A binder for this site has to cover exposed nonpolar groups, including a tryptophan and several prolines, while accommodating the arginines and histidines around them. The target is a DUF3168 domain-containing protein from Actinomycetes. Every structure and change in binding described here is computed, not measured.

Target sequence: MGFAHEATIVLEAPGDVRAPGAAITVALCGHWDHEPPCPIAPHHTAADRRGGTVRVRVLFAAEAEAESEVRARITAALARGTLTGPDGTTTRWRLLDTRPARPRAEELPHVERLRRG

Starting minibinder, 74 residues: MLVRVEVDGDDAIFSLKGAESPEQAFLAVIFAFESRDVDILRSIADGNVLTVEYFEGETRKRVRITAFDEDELQ

Computed backbone of the complex, before any changes:
Amino acid sequence: MGFAHEATIVLEAPGDVRAPGAAITVALCGHWDHEPPCPIAPHHTAADRRGGTVRVRVLFAAEAEAESEVRARITAALARGTLTGPDGTTTRWRLLDTRPARPRAEELPHVERLRRG
Amino acid sequence: MLVRVEVDGDDAIFSLKGAESPEQAFLAVIFAFESRDVDILRSIADGNVLTVEYFEGETRKRVRITAFDEDELQ
Repeated sequence: MGFAHEATIVLEAPGDVRAPGAAITVALCGHWDHEPPCPIAPHHTAADRRGGTVRVRVLFAAEAEAESEVRARITAALARGTLTGPDGTTTRWRLLDTRPARPRAEELPHVERLRRG
Repeated sequence: MLVRVEVDGDDAIFSLKGAESPEQAFLAVIFAFESRDVDILRSIADGNVLTVEYFEGETRKRVRITAFDEDELQ
């Protein structure tokens, strides 16, 4: 089944707009140091800057029984509000809200690829 | 740290300044994907090797990333 989740955050400047989506990917691909292979959910992330905030959307595929755990991992990653990137630079953000969403019509090709894959 | 990137039969080795662990090298790959509008299907890390399967558009792709210390080439 295909699902969507969205959130609004405030990035602290300076920061990398890619960091919240990367944190979600790390959370959904499992910890890399202990339990491979452990893909939690196929997913797609997008971040869109809207004035002083960033809208983050996640599309994921999961069995219905796993939906709540996937959403909890997304929320926890965003709530942590920090990620140190590959060059050692730390991006920080504040989570304003997070909530379930429905995939949009233009997102359905992404959802189908996630389910098929 | 050095990273071998293998995509569809091609490979290249890159130096990642500031990366001191395989996990930091893997983050560089994840950050690159955040800018490319990809659908990540599977990501499997095993020691110093990361394999990612993804769609870029309708094209299914697989990348294998091997991270290693610069002195391992000597």

The binder's first helix lies against target Trp32, Pro86 and the helix bearing Ala22. Its third strand pairs with the backbone of target His43, and the region around binder Gly57 meets the target's C-terminal end.

The first step changes binder Gly57 to Thr, in a loop where the glycine backbone hydrogen-bonds to target Arg113. Predicted binding is sharply reduced. No reliable complex emerges, so the cause is uncertain, but the loop may need a conformation or a close approach that only glycine allows.

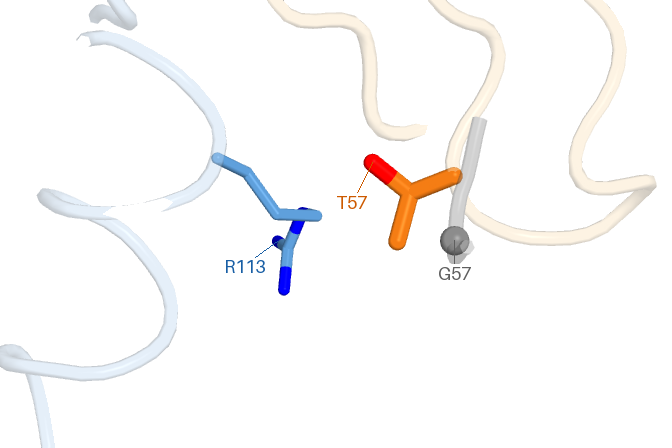
Binder Gly57 to Thr beside target Arg113, with the old residue gray, the new one orange and the target blue. In every panel, a dashed line is a polar contact in that particular model; the description keeps to bonds found in a majority of the models.

Next, binder Glu34 goes to Asp. From the helix, the glutamate lies against target Arg18, Gly21 and Ala22 and hydrogen-bonds to Thr25 and Thr45. The variant is predicted to bind more weakly. Aspartate keeps only Arg18 and Thr45, suggesting that a side chain one methylene shorter cannot cover this patch.

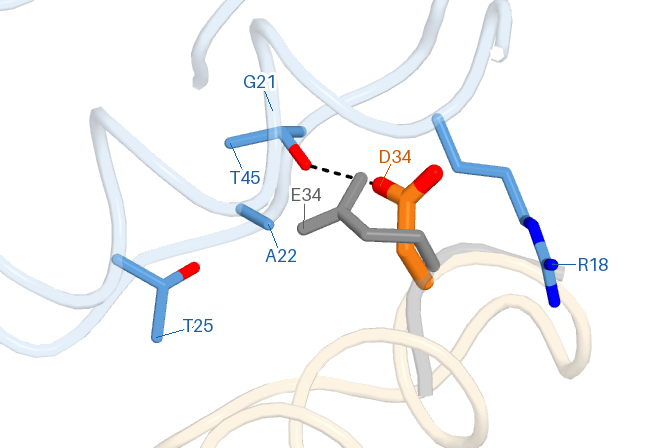
Binder Glu34 to Asp, with target Arg18, Gly21, Ala22, Thr25 and Thr45.

Changing binder Leu27 to Trp replaces a helix residue that rests on target Pro86. Predicted binding is reduced. The indole contacts target Val26 and Leu83 instead, while binder Ile30 loses target Ala22 and Trp32, so the extra bulk probably disturbs the seating of the helix.

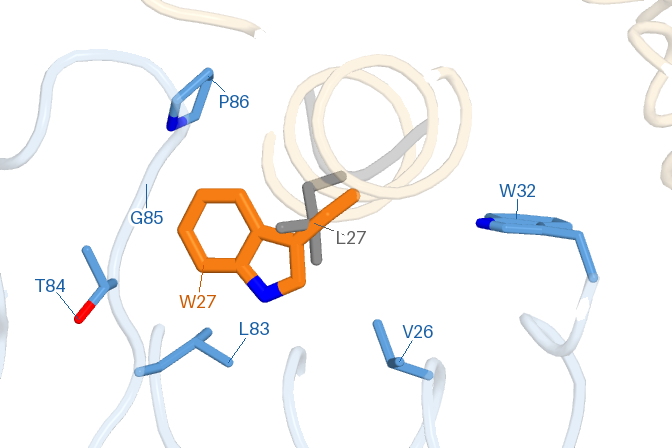
Binder Leu27 to Trp, with target Val26, Trp32, Leu83 and Pro86.

Three binder substitutions come together: Lys17 to Glu, Phe26 to Tyr and Gly57 to Ala. The lysine grazes target Pro86 and Asp87, the phenylalanine meets Trp32, and the glycine bonds to Arg113. The result is predicted to bind far more weakly, with no dependable placement on the target. Losing Gly57 is a plausible cause, though the other changes may contribute.

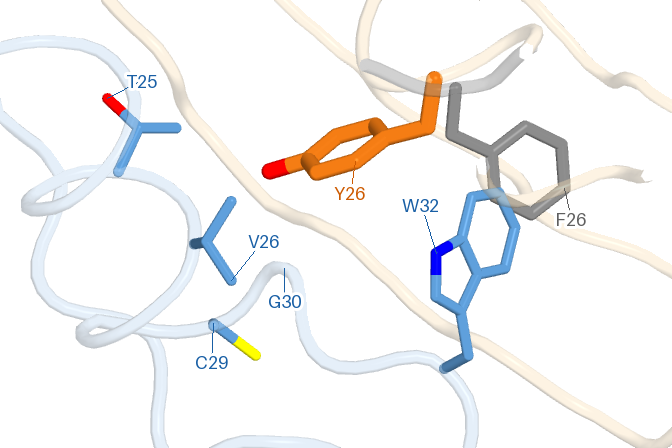
Binder Phe26 to Tyr, with target Val26, Cys29 and Trp32.

Still on the starting design, the next step takes binder Ser43 to Leu, where the third strand touches target Cys29. Predicted binding is improved, making this the best design so far. Leucine retains Cys29 and reaches target Trp32, although binder Glu23 loses its contact with that ring. The larger hydrocarbon side chain probably buries this nonpolar patch better than a small hydroxyl can.

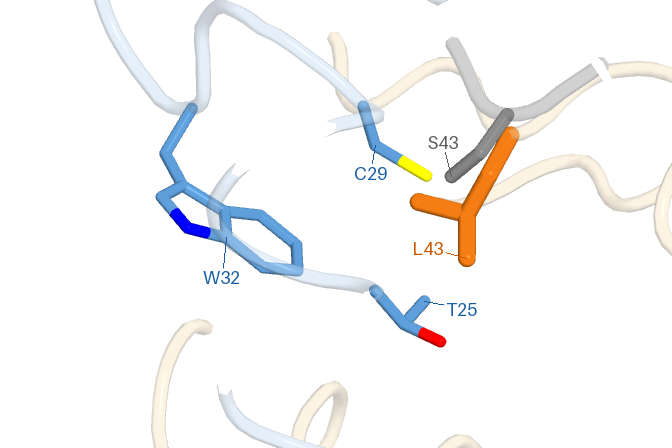
Binder Ser43 to Leu, with target Thr25, Cys29 and Trp32.

With Leu43 carried forward, binder Leu27 goes to Gln, Ala28 to Met and Phe55 to Ile. The first two sit against target Pro86, and Phe55, on the fourth strand, against Arg113. Predicted binding is greatly reduced. Gln27 hydrogen-bonds to the backbone of target Thr84, and the other two keep their partners. However, binder Gly57 loses its bond to Arg113, and binder Glu58 its salt bridges to target Arg113 and Arg116. That loosened loop may explain the drop, but no single substitution can be blamed.

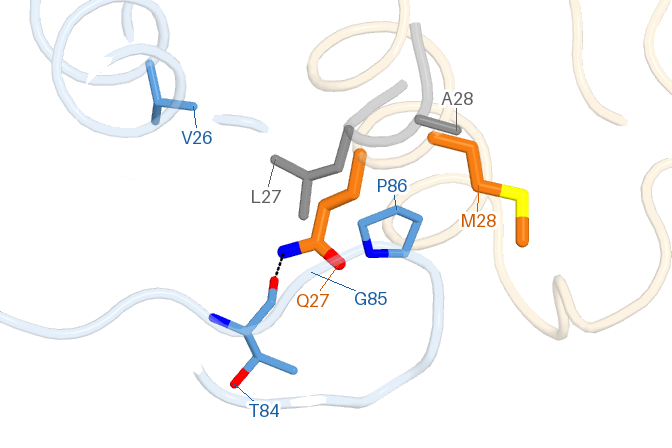
Binder Leu27 to Gln and Ala28 to Met, with target Thr84, Gly85 and Pro86.

The following step combines binder Ala19 to Trp, Glu34 to Phe and Glu58 to Gln. Ala19, in a loop, has no steady partner; Glu34 covers the patch around target Ala22, and Glu58 pairs with Arg113 and Arg116. This design is predicted to bind more weakly. Trp19 reaches target Pro86, but Phe34 only brushes Thr45 and Gln58 hardly meets Arg113. The lost packing and charge pairing probably outweigh the gain.

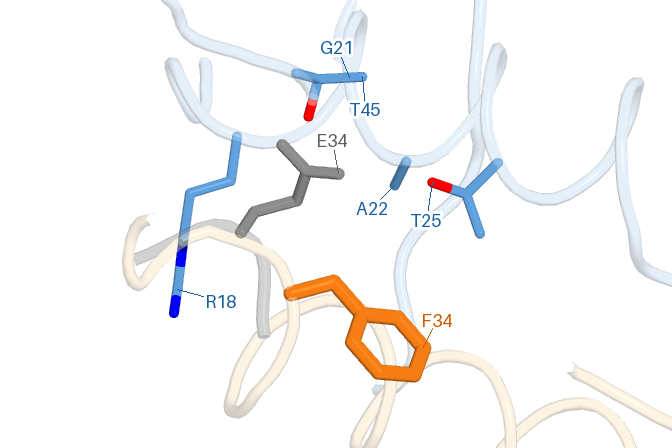
Binder Glu34 to Phe, with target Arg18, Ala22, Thr25 and Thr45.

Binder Leu43 to Val, Ala45 to Gly and Glu58 to Arg follow. On the third strand, Leu43 touches target Cys29 and Trp32, and Ala45 also touches Trp32; Glu58 holds the two arginines. Predicted binding is reduced. Val43 keeps Cys29 and gains a backbone hydrogen bond with target Cys38, but both strand positions leave Trp32, and Arg58 puts a positive charge beside target Arg113. Poorer packing and repulsion could both contribute.

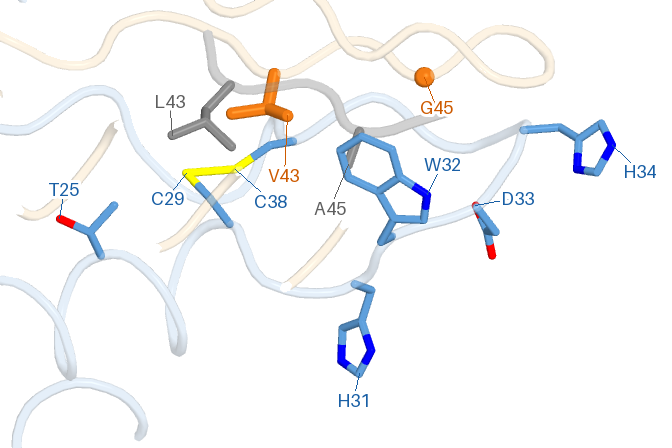
Binder Leu43 to Val and Ala45 to Gly, with target Cys29, Trp32 and Cys38.

Another step changes binder Ile30 to Gln, Ser35 to Trp and Asp37 to Ser. In the helix, Ile30 nestles among target Ala22, Thr25 and Trp32, and Ser35 skims Arg18; in the next loop, Asp37 hydrogen-bonds to target His44. Much weaker binding is predicted. There is no trustworthy arrangement to inspect, so the contacts cannot explain it, although a polar amide at position 30 may suit its surroundings poorly.

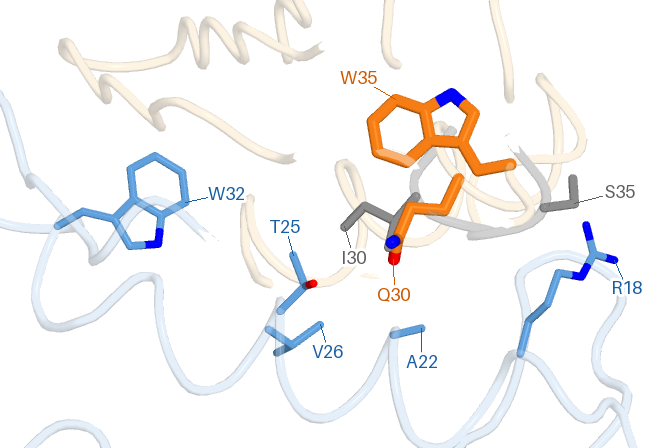
Binder Ile30 to Gln and Ser35 to Trp, with target Arg18, Ala22, Thr25 and Trp32.

Binder Phe31 to Tyr adds a hydroxyl to a helix residue surrounded by target Asp16, Arg18, Ala19, Ala22, Leu83, Gly85 and Pro86. Predicted binding is essentially unchanged, and the substitution is not kept. Tyrosine touches the same residues, which suggests that the shared aromatic ring does the work.

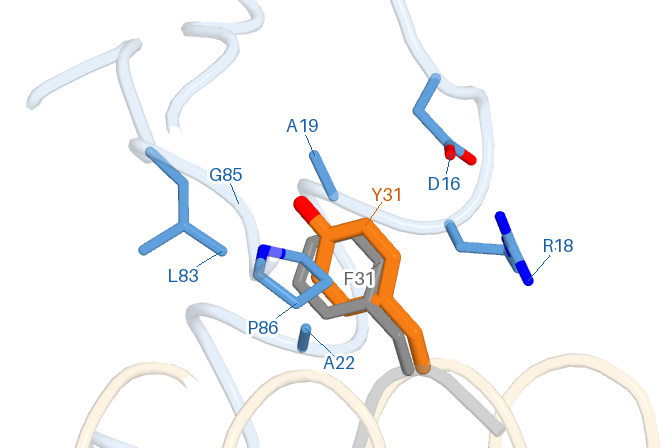
Binder Phe31 to Tyr, with target Asp16, Arg18, Ala22, Leu83 and Pro86.

Binder Leu27 to Val then shortens a side chain lying on target Pro86. The variant is predicted to bind about as tightly as the best design so far, and leucine stays. Valine meets target Leu83 instead, apparently trading one nonpolar contact for a comparable one.

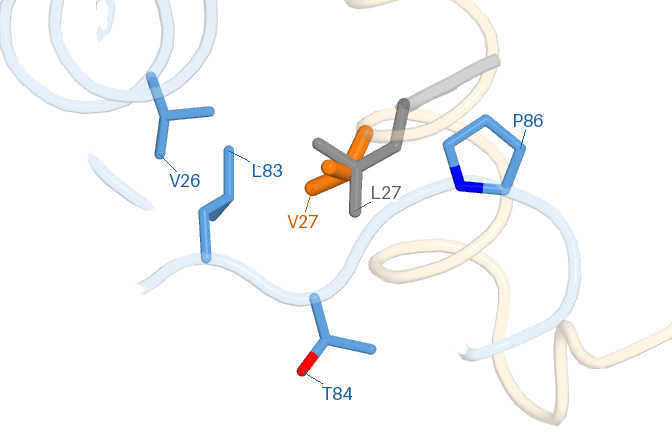
Binder Leu27 to Val, with target Val26, Leu83, Thr84 and Pro86.

Next comes binder Glu34 to Ile, replacing the residue that lies across target Arg18, Gly21 and Ala22 and bonds to Thr25 and Thr45. This variant is predicted to bind more tightly and becomes the best design so far. Isoleucine gives up the hydrogen bonds but preserves the packing, while binder Ser35 gains a bond to target Arg18 and binder Gln24 meets Pro86. Aspartate and phenylalanine both lose Gly21 and Ala22, so covering these small residues seems to be what matters. Isoleucine may do so without the cost of stripping water from a carboxylate.

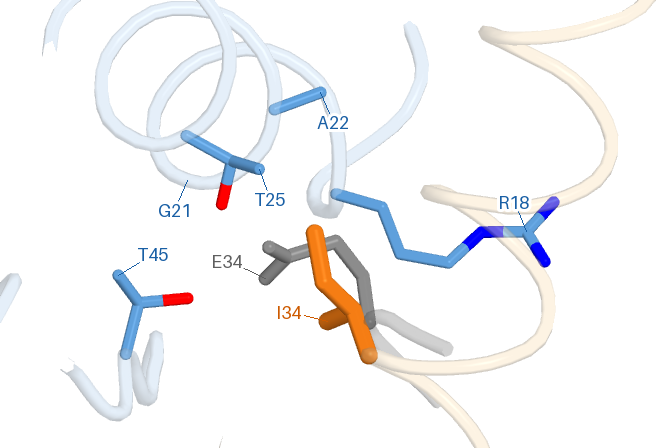
Binder Glu34 to Ile, with target Arg18, Gly21, Ala22, Thr25 and Thr45.

On the design carrying Leu43 and Ile34, binder Leu16 goes to Val, Phe31 to Tyr and Phe55 to Tyr. Leu16, on the second strand, makes no lasting target contact; Phe31 sits between the target's Ala22 helix and Pro86, and Phe55 leans on Arg113. Predicted binding is improved, and all three are carried forward. Tyr55 keeps Arg113 and hydrogen-bonds to target Arg116 and the Gly117 backbone. Tyr31 loses target Leu83, and Val16 just grazes Pro86. Elsewhere, binder Ala19 forms a backbone hydrogen bond with Pro86, and binder Asp37 bonds to target His110. The Tyr55 hydroxyl is an attractive explanation, since Tyr31 alone makes little difference, but its effect is not isolated.

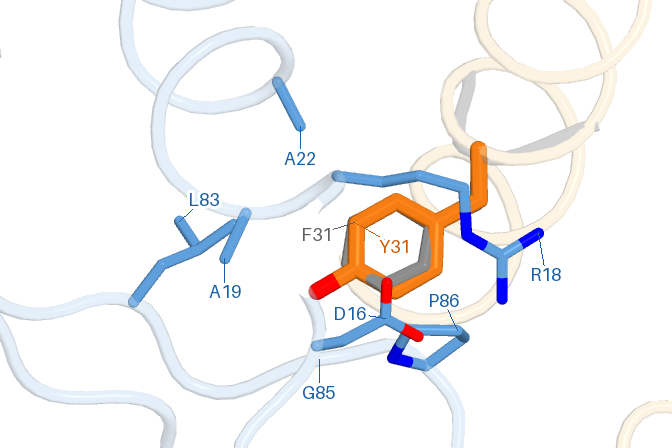
Binder Phe31 to Tyr, with target Asp16, Arg18, Ala19, Ala22 and Pro86.

Binder Ala19 to Val, Tyr31 to Ile and Gly57 to Glu are tried together. The two loop residues bond through their backbones to target Pro86 and Arg113, respectively, and the tyrosine spans the surface from Asp16 to Pro86. Predicted binding is severely reduced, and no convincing complex forms. That echoes the other Gly57 replacements, though removing the aromatic ring could also be costly.

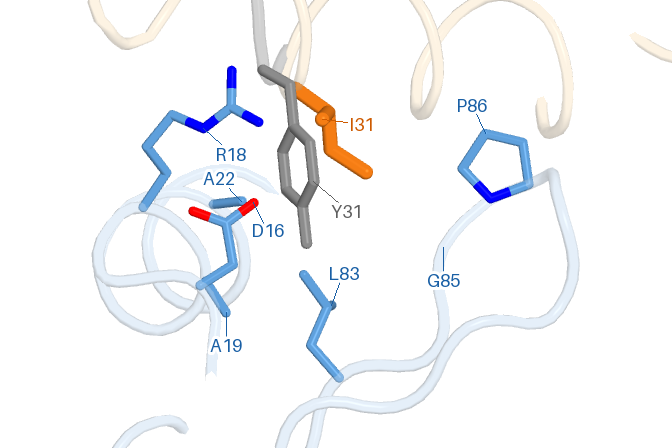
Binder Tyr31 to Ile, with target Asp16, Arg18, Ala22 and Pro86.

Binder Asp46 to Arg reverses a charge on the third strand, at a position with no steady target partner. Predicted binding is about the same, so aspartate remains. Arginine reaches target Pro36, but this peripheral contact seems to add little.

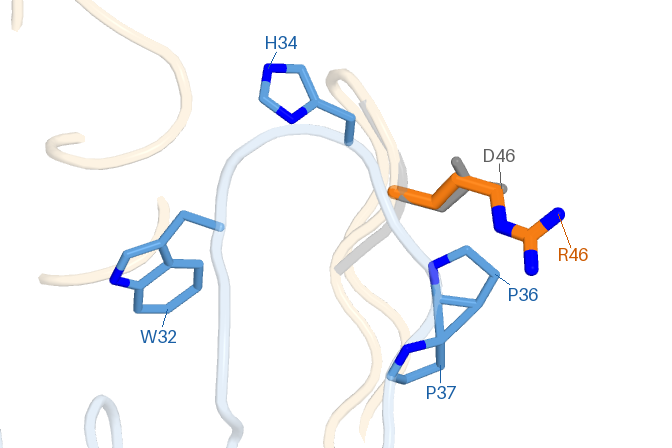
Binder Asp46 to Arg, with target Trp32, His34, Pro36 and Pro37.

Binder Gln24 to Tyr alters a helix residue resting against target Pro86. The variant is predicted to bind more weakly. Tyrosine lies on target Thr84 instead, and the backbone bond between binder Ala19 and Pro86 disappears, perhaps because the ring shifts the fit against this target loop.

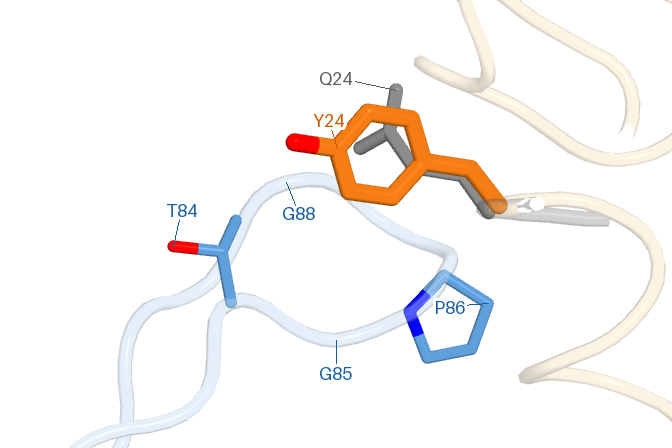
Binder Gln24 to Tyr, with target Thr84, Gly85, Pro86 and Gly88.

The best design overall carries Leu16 to Val, Phe31 to Tyr, Glu34 to Ile, Ser43 to Leu and Phe55 to Tyr. Its interface is modelled with confidence, and it is predicted to bind far more tightly than the starting design.

Final sequence: MLVRVEVDGDDAIFSVKGAESPEQAFLAVIYAFISRDVDILRLIADGNVLTVEYYEGETRKRVRITAFDEDELQ

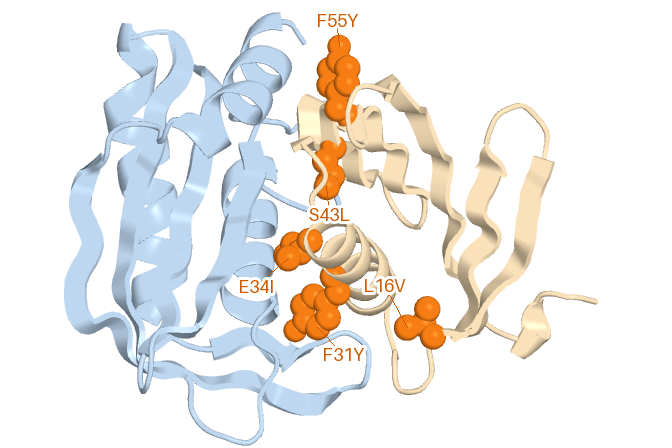
The whole final complex, with the target pale blue, the binder pale orange and side chains that differ from the start as orange spheres.

For this target, the predictions favor a binder helix with a well-fitted nonpolar face: leucine or valine at 27, Ile30 retained, phenylalanine or tyrosine at 31, and isoleucine at 34 over target Gly21 and Ala22. On the third strand, they favor leucine at 43 against target Cys29 and Trp32. The target's C-terminal end appears to want polar partners, and the favored design supplies Asp39 and Glu58 for its arginines, the Tyr55 hydroxyl and the Gly57 backbone.

The predictions argue most strongly against replacing binder Gly57, and also against bulky aromatics at 24 or 27 and aspartate at 34. More tentatively, because those changes come in combinations, they discourage trimming the side chains that face target Trp32 or removing the negative charge at binder position 58.